Designing a nanobody against a DUF1902 domain protein

The target is a DUF1902 domain-containing protein from Hyphomicrobiales, and the sequence used here may be one domain of it. Its binding site combines a helical stretch, bearing both acidic and hydrophobic side chains, with a neighbouring strand and loop. All structures and binding effects described here are predicted by computation, and none is measured in a laboratory.

Target sequence: MVIPGGHIAPMPFTVTVCHDEEEGVWFVHSSDLPGLNVEATTLDALIEVITDVVPDLVATNIPDRNGLGPMISVCVQHVVNTPRADAA

Starting nanobody (VHH): QVQLVESGGGLVRPGGSLRLSCAASGSDIRLYSMGWYRQAPGKQRELVARITRSGFTAYADSVKGRFTISRDNAKNAVYLQMNSLKPEDTAVYYCNAREDPYGGPPYWGQGTQVTVSS

Computed backbone of the complex, before any changes:
């Protein structure tokens, strides 16, 4: 992420979430933040949980927290895989 | 400010059950998102289960279907029912409360040991 004026904000933690259509749940597929490996029934619920737990997982699991700014940024991304219409 | 005291840990054989309790004092737990974490020796602390202020629950994949978090506002307590315990569940379990994810301090209990061993 680049801020106008050429300064670069601290890189966020990235959390990748996926939907398990068979089980009907949203889950953390991968995370830069250790200890975050959970699922919930809706995406909104999963986001609320992630938001609630990030500060404490950082405090316990990230050894050099002094390199982080006063704000913790978390990027939550969802990968969508869709078949091509022309695949055979 | 809230104080949290865990209890109910112990030694149990695989397939057994335990119920952890987290008694809160000093504040009403309805104001808090509450959760259970665990930490095994040589491993990082991991989220086990969470119950948010909005009432949503979330579970680690490794415990889904076996563990249930619950909240009893009248007793000002949070529970973790642990069934079908496995050796990999061995850890110190910590209760956590957080009122505001954008600021303010977290609150942790001192932890309770759970050991699952044949």
């Amino acid at each position: 992420m680049v801020i106008p004026g050429g300064h670069i904000a601290p890189m966020p933690f990235t959390v990748t979430v996926c939907h398990d259509e068979e089980e009907g749940v949203w889950f953390v597929h991968s995370s830069d933040l250790p200890g975050l490996n959970v699922e919930a029934t809706t995406l909104d619920a999963l986001i609320e949980v992630i938001t609630d737990v990030v500060p404490d997982l950082v405090a316990t699991n990230i050894p050099d927290r002094n390199g982080l700014g006063p704000m913790i940024s978390v990027c939550v991304q969802h990968v969508v895989n869709t078949p091509r219409a022309d695949a055979a | 400010q809230v104080q949290l005291v865990e209890s109910g840990g112990g030694l149990v054989r695989p397939g057994g059950s335990l119920r952890l309790s987290c008694a809160a004092s000093g504040s009403d737990i309805r104001l808090y998102s509450m959760g259970w974490y665990r930490q095994a020796p040589g491993k990082q602390r991991e989220l086990v289960a969470r119950i948010t202020r909005s009432g949503f629950t979330a579970y680690a994949d490794s415990v889904k279907g076996r563990f249930t978090i619950s909240r009893d506002n009248a007793k000002n307590a949070v529970y973790l029912q642990m069934n079908s315990l496995k050796p990999e569940d061995t850890a110190v379990y910590y209760c956590n409360a957080r009122e505001d994810p954008y600021g303010g301090p977290p609150y942790w209990g001192q932890g309770t040991q759970v050991t699952v061993s044949s």

Numbering runs sequentially along each chain and follows no antibody scheme. Each round makes a replacement in the binder and compares the result with the reference, meaning the best design so far.

Round 1. Problem: What is the verdict on R50→K: a help, a hindrance, or neither for predicted binding? Solution: Neither, really, so the starting design remains the reference. The binder's R50, in CDR2, lies against V49 and V53 on the target's helix. Lysine keeps those contacts and also rests on target D52, while binder S33 stops packing there. Both side chains offer a long hydrocarbon stem and a positive tip, which may make them interchangeable in this setting.

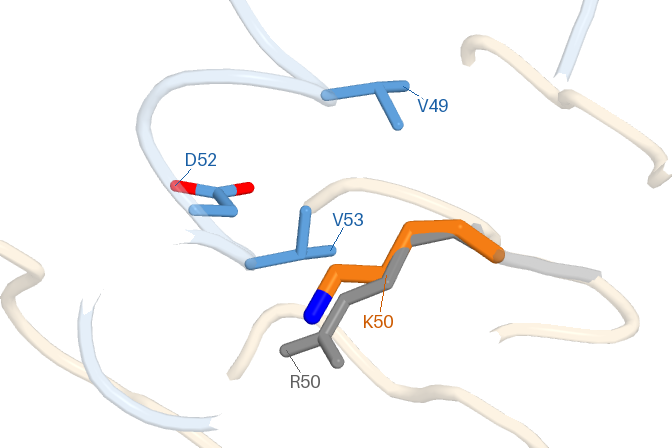
R50→K beside target V49, D52 and V53, with the old side chain in gray, the new one in orange and the target's residues in blue. In every panel, a dashed line is a polar contact in that particular model; the discussion ignores those that don't recur across predictions.

Round 2. Problem: Should F56→L be considered a downgrade from the reference? Solution: No, it is predicted to be essentially a lateral move, and it is not kept. In CDR2, leucine sits against target A45 as phenylalanine does, suggesting that this contact needs no aromatic ring. Elsewhere, binder R50 gains a salt bridge to target D52, while binder S33 and P101 lose their packing against target D52 and T51, respectively.

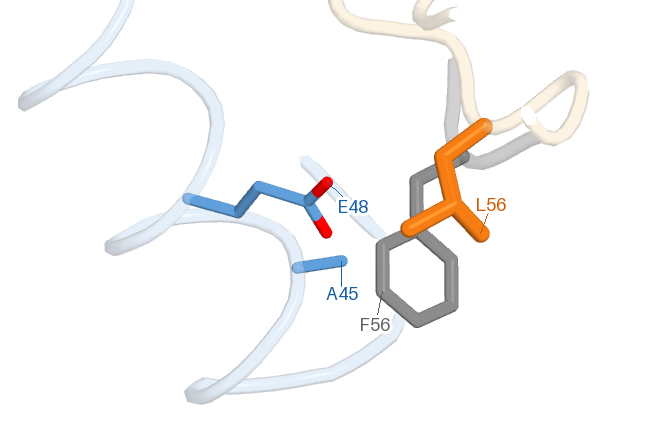
F56→L with target A45 and E48.

Round 3. Problem: Does predicted binding survive S33→D intact? Solution: No, it weakens, and serine stays. The binder's S33, in CDR1, touches and hydrogen-bonds to target D52. The aspartate variant yields no reliable pose, so its contacts are unknown. Repulsion between neighbouring carboxylates is a plausible cause, as is the extra bulk.

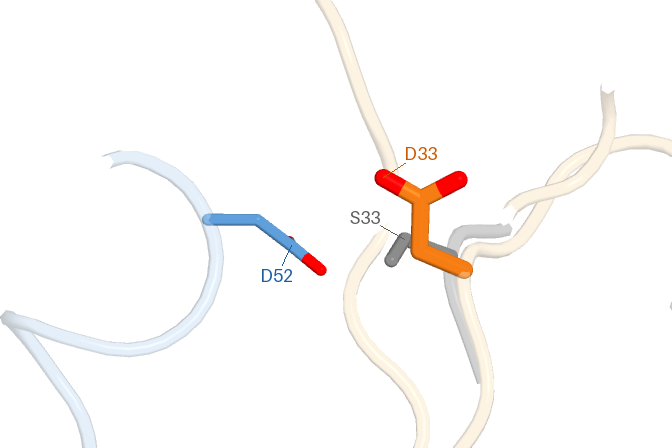
S33→D with target D52.

Round 4. Problem: True or false: R53→Y is predicted to outperform the reference in binding the target. Solution: True, and the variant becomes the new reference. This CDR2 position only grazes target E48, whether it holds arginine or tyrosine. Elsewhere, binder R50 forms a salt bridge with target D52, binder D100 comes near the like charges of target E48 and D52, and binder S33 and P101 lose packing contacts. The contacts do not readily explain the gain, since the same salt bridge appears in round 2 without benefit.

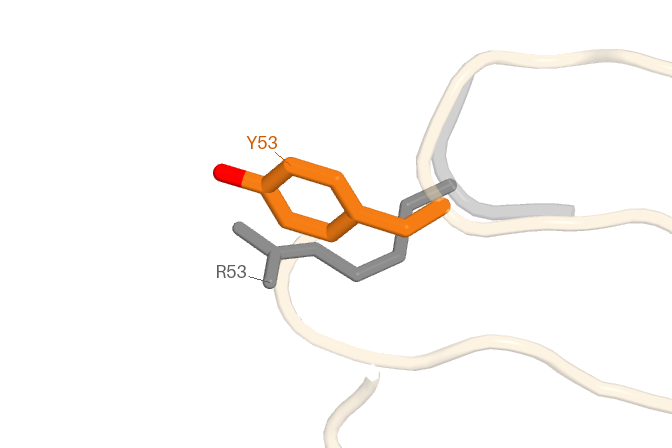
R53→Y, with no target residue near enough to be drawn.

Round 5. Problem: Is the effect of S33→R on predicted affinity positive, negative, or null? Solution: Strongly negative, so serine stays. Serine hydrogen-bonds to target D52, and arginine might seem a natural partner for that acid, yet no trustworthy pose emerges. With both charges faring poorly, the likely lesson is that this CDR1 position suits a small, neutral side chain.

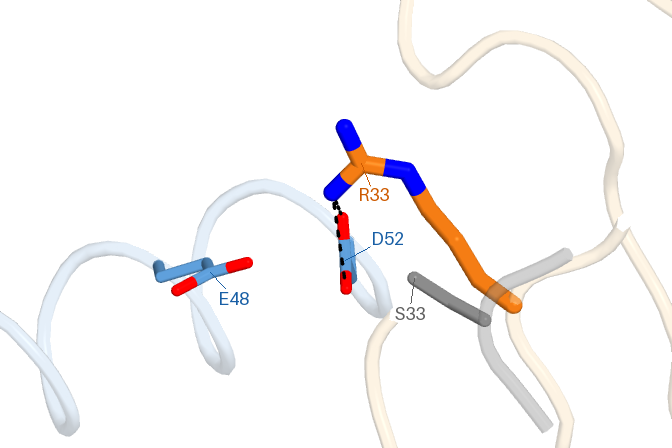
S33→R with target E48 and D52.

Round 6. Problem: Does T52→S help predicted binding, hinder it, or do neither? Solution: It hinders, and the reference is unchanged. The binder's T52, in CDR2, hydrogen-bonds to target E48 and nestles against E48 and V49. Serine preserves the interactions with E48 but loses V49. Threonine's methyl group therefore seems to supply useful hydrophobic contact.

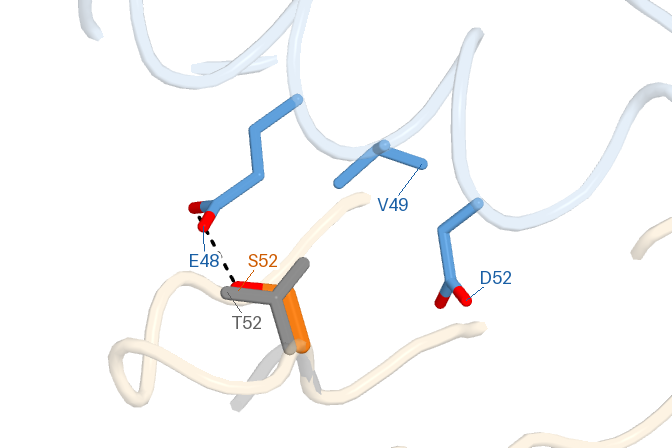
T52→S with target E48, V49 and D52.

Round 7. Problem: Would P106→E count as a downgrade from the reference? Solution: Yes, a large predicted downgrade, and it is dropped. This CDR3 proline just brushes target D56, whereas glutamate finds no stable contact and the pose shifts. Binder Y37 leaves target L57 for D56, binder R50 settles against target D52, and binder Q44 loses its packing on target P34 and its hydrogen bond to the N61 backbone. Bringing a negative charge toward D56 may be what unsettles the interface.

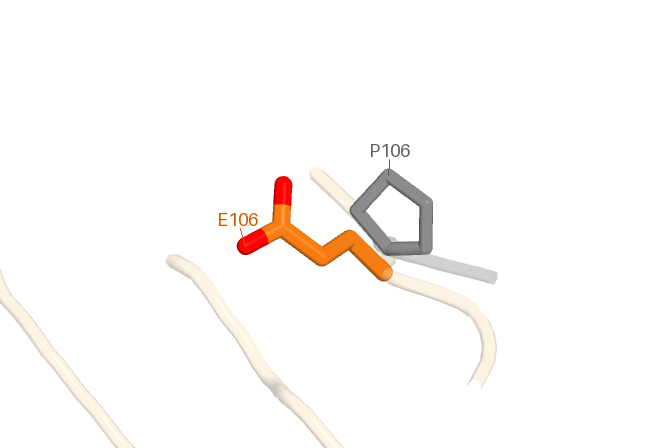
P106→E, with the old binder laid onto the new pose and no target residue near enough to be drawn.

Round 8. Problem: Does modelled binding come through F56→R intact? Solution: Yes, and it improves, so the reference now carries R53→Y/F56→R. Phenylalanine simply leans on target A45 and E48. Arginine keeps the A45 contact, forms a salt bridge with E48, and reaches target D44, packing against it and hydrogen-bonding to its backbone. Binder D100 also no longer sits close to E48. A long, positive hydrogen-bond donor appears well matched to this acidic end of the helix.

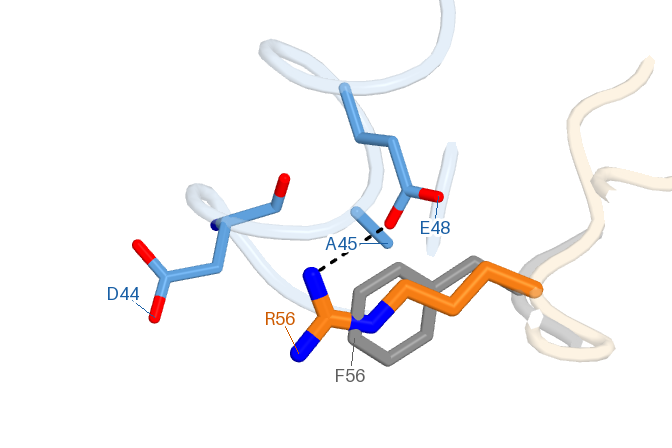
F56→R with target D44, A45 and E48.

Round 9. Problem: True or false: R98→K would beat the reference in predicted binding. Solution: False, it would underperform, and arginine stays. The binder's R98, in CDR3, rests on target P55 and forms a salt bridge with D56. Lysine keeps that bridge and adds both a bridge and a backbone hydrogen bond to target D52, but it leaves P55. Arginine's broad, flat tip and its fit against the proline may be worth more than the added polar contacts.

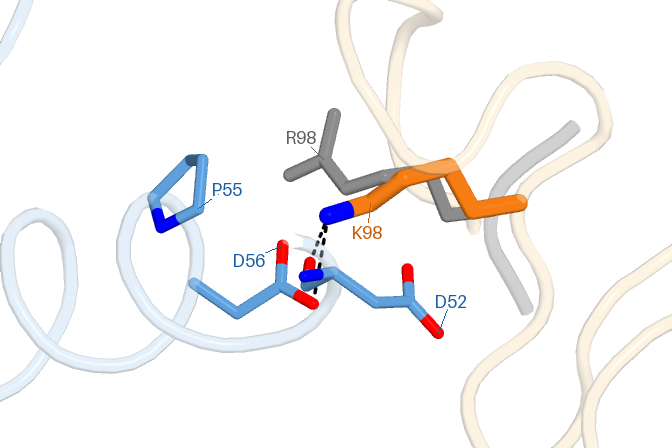
R98→K with target D52, P55 and D56.

Round 10. Problem: Is the predicted effect of R56→I on affinity positive, negative, or null? Solution: Negative, so arginine is retained. Isoleucine touches target A45 and E48 but gives up the E48 salt bridge and all contact with D44. Binder T52 also stops packing against E48. Together with the phenylalanine and leucine results, this suggests that hydrophobic contact alone achieves less here than arginine's reach and charge.

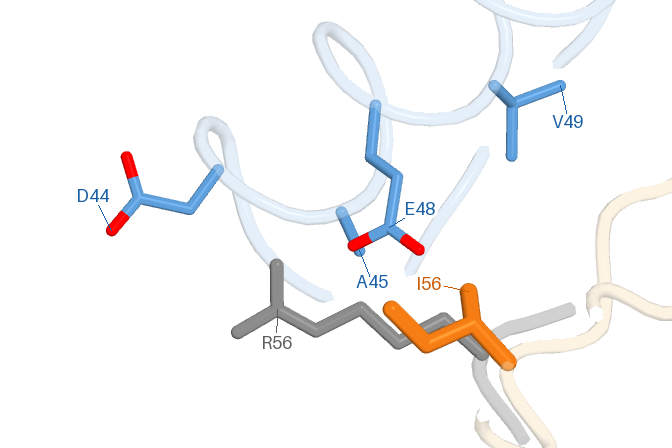
R56→I with target D44, A45, E48 and V49.

Round 11. Problem: On the present reference, is R50→K a help, a hindrance, or neither? Solution: A major hindrance to predicted binding, and it is not adopted. Arginine now forms a salt bridge with target D52 while lying on V49 and V53. Lysine keeps all of this and also packs against D52, so the contacts leave the loss unexplained. The same replacement is neutral in round 1, before R53→Y/F56→R, showing that an outcome can depend on the rest of the binder.

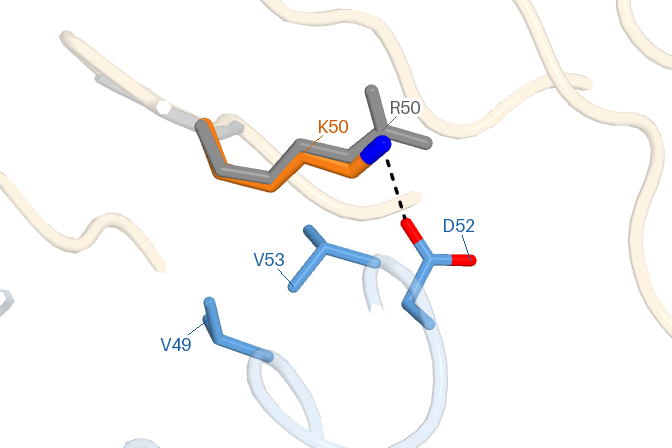
R50→K with target V49, D52 and V53.

Round 12. Problem: Should Y59→V be regarded as a step down from the reference? Solution: No, it is a predicted upgrade, and it joins R53→Y/F56→R in the new reference. Either residue at this CDR2 position makes a backbone-to-backbone hydrogen bond with target E39, so the contacts do not account for the gain. One possibility is that valine, which favors extended strands, steadies the backbone for that pairing.

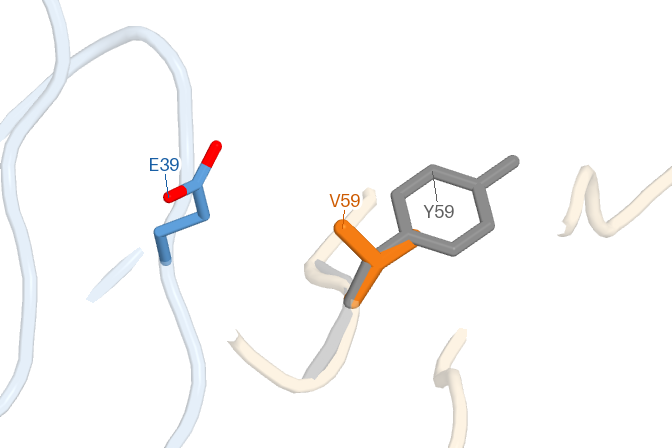
Y59→V with target E39.

Round 13. Problem: Does predicted binding survive A58→V intact? Solution: No, it weakens sharply, and alanine stays. The binder's A58, in CDR2, fits against target V38 and V49, where strand meets helix. Valine additionally touches target E39 and A40. Elsewhere, binder S33 hydrogen-bonds to target D52, binder R45 meets target T60, and binder D100 is no longer close to D52. Although these changes look favorable, the added contact at position 58 may really be crowding.

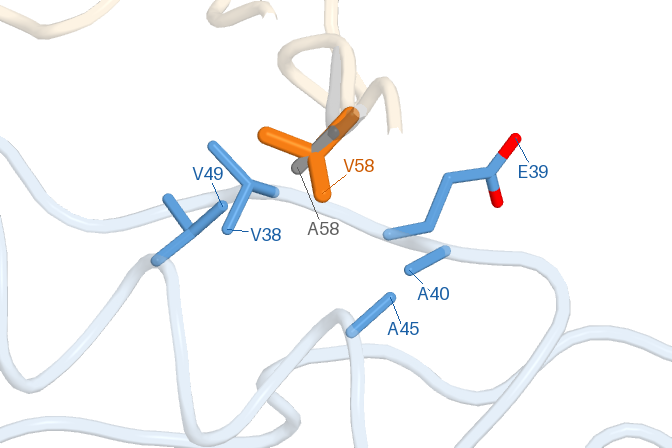
A58→V with target V38, E39, A40 and V49.

Round 14. Problem: True or false: A58→L is expected to bind better than the reference. Solution: False, it is expected to bind far worse, and it is set aside. Alanine tucks against target V38 and V49, whereas the leucine variant cannot be placed with confidence. Taken with valine, this points to a space with room for little more than a methyl group.

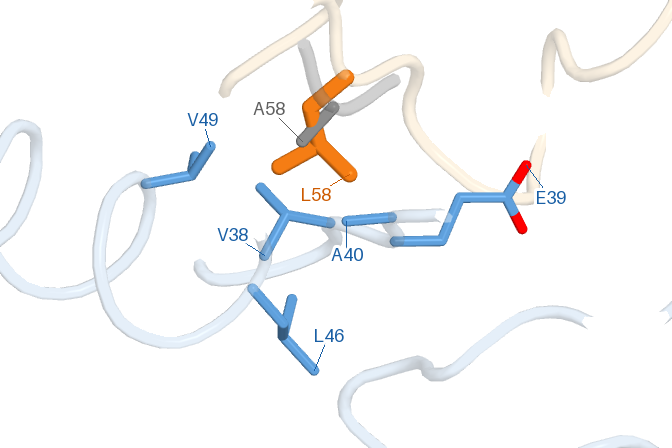
A58→L with target V38, E39, A40, L46 and V49.

Round 15. Problem: Is the effect of R50→N on computed affinity positive, negative, or null? Solution: Negative, and the reference stands. Asparagine still touches target V49 and V53 but cannot form the salt bridge to D52. Binder S33 gains a hydrogen bond to target D52, and binder P106 packs against target D56. The missing bridge may contribute, but lysine keeps it and fares poorly in round 11, so arginine's particular shape probably matters too.

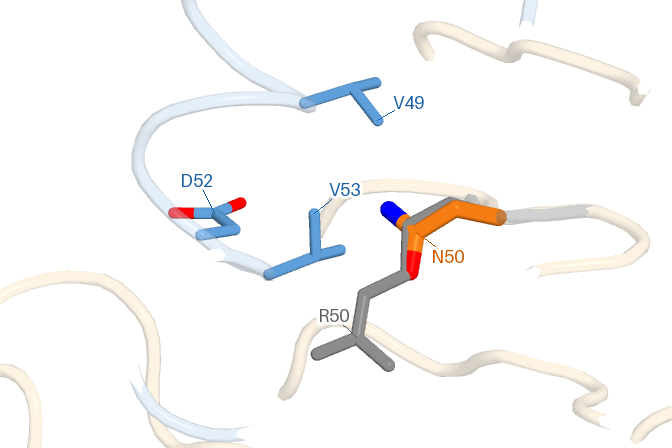
R50→N with target V49, D52 and V53.

Round 16. Problem: What is the verdict on P106→R for predicted binding: help, hindrance, or neither? Solution: Neither, really, so proline stays. Where proline hardly reaches target D56, arginine forms a salt bridge with it, packs against P55 and D56, and hydrogen-bonds to the D52 backbone. Binder Y37 and R45 also gain contacts with target D56 and T60, respectively. However, binder R98 loses its hold on P55 and D56. One arginine seems to take over the other's job, leaving no net benefit.

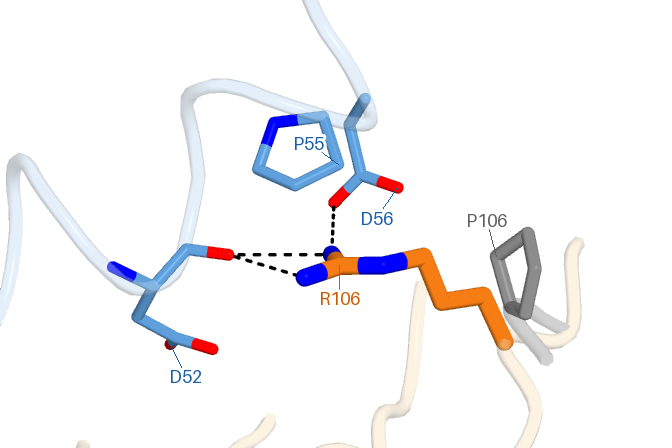
P106→R with target D52, P55 and D56.

The best design overall is the reference from round 12, carrying R53→Y/F56→R/Y59→V. It is predicted to bind far better than the starting nanobody, and its interface is modelled with confidence.

Final sequence: QVQLVESGGGLVRPGGSLRLSCAASGSDIRLYSMGWYRQAPGKQRELVARITYSGRTAVADSVKGRFTISRDNAKNAVYLQMNSLKPEDTAVYYCNAREDPYGGPPYWGQGTQVTVSS

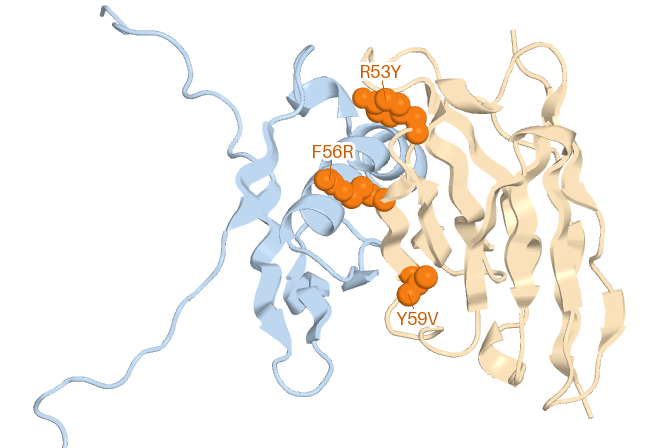
The whole final complex, with the target in pale blue, the binder in pale orange and the side chains of R53→Y/F56→R/Y59→V as orange spheres.

What does this target want from a binder? The predictions favor arginines placed along its acidic helix: binder R56 for target D44 and E48, R50 for D52 and the adjoining valines, and R98 for P55 and D56. They favor threonine at binder position 52, offering both a hydroxyl and a methyl, and small side chains at 33 and 58. Tyrosine at 53 and valine at 59 are also preferred, though for less clear reasons.

Untested binder residues carry the rest of the modelled interface. Y37 and L47 cover the target's hydrophobic L57, V38 and V53, while Q44, R45, L47 and D61 hydrogen-bond with the target at N61, G35 and N37. Binder S54 hydrogen-bonds to target E48, K64 pairs with target E23 and E39, and N96 and W108 meet target D56.

The predictions argue against extra bulk at binder position 58, a charged residue at 33, glutamate at 106, and lysine in place of arginine at 98 or, in the improved design, at 50. They also suggest that a new contact is worth little if it crowds the site or displaces an existing one.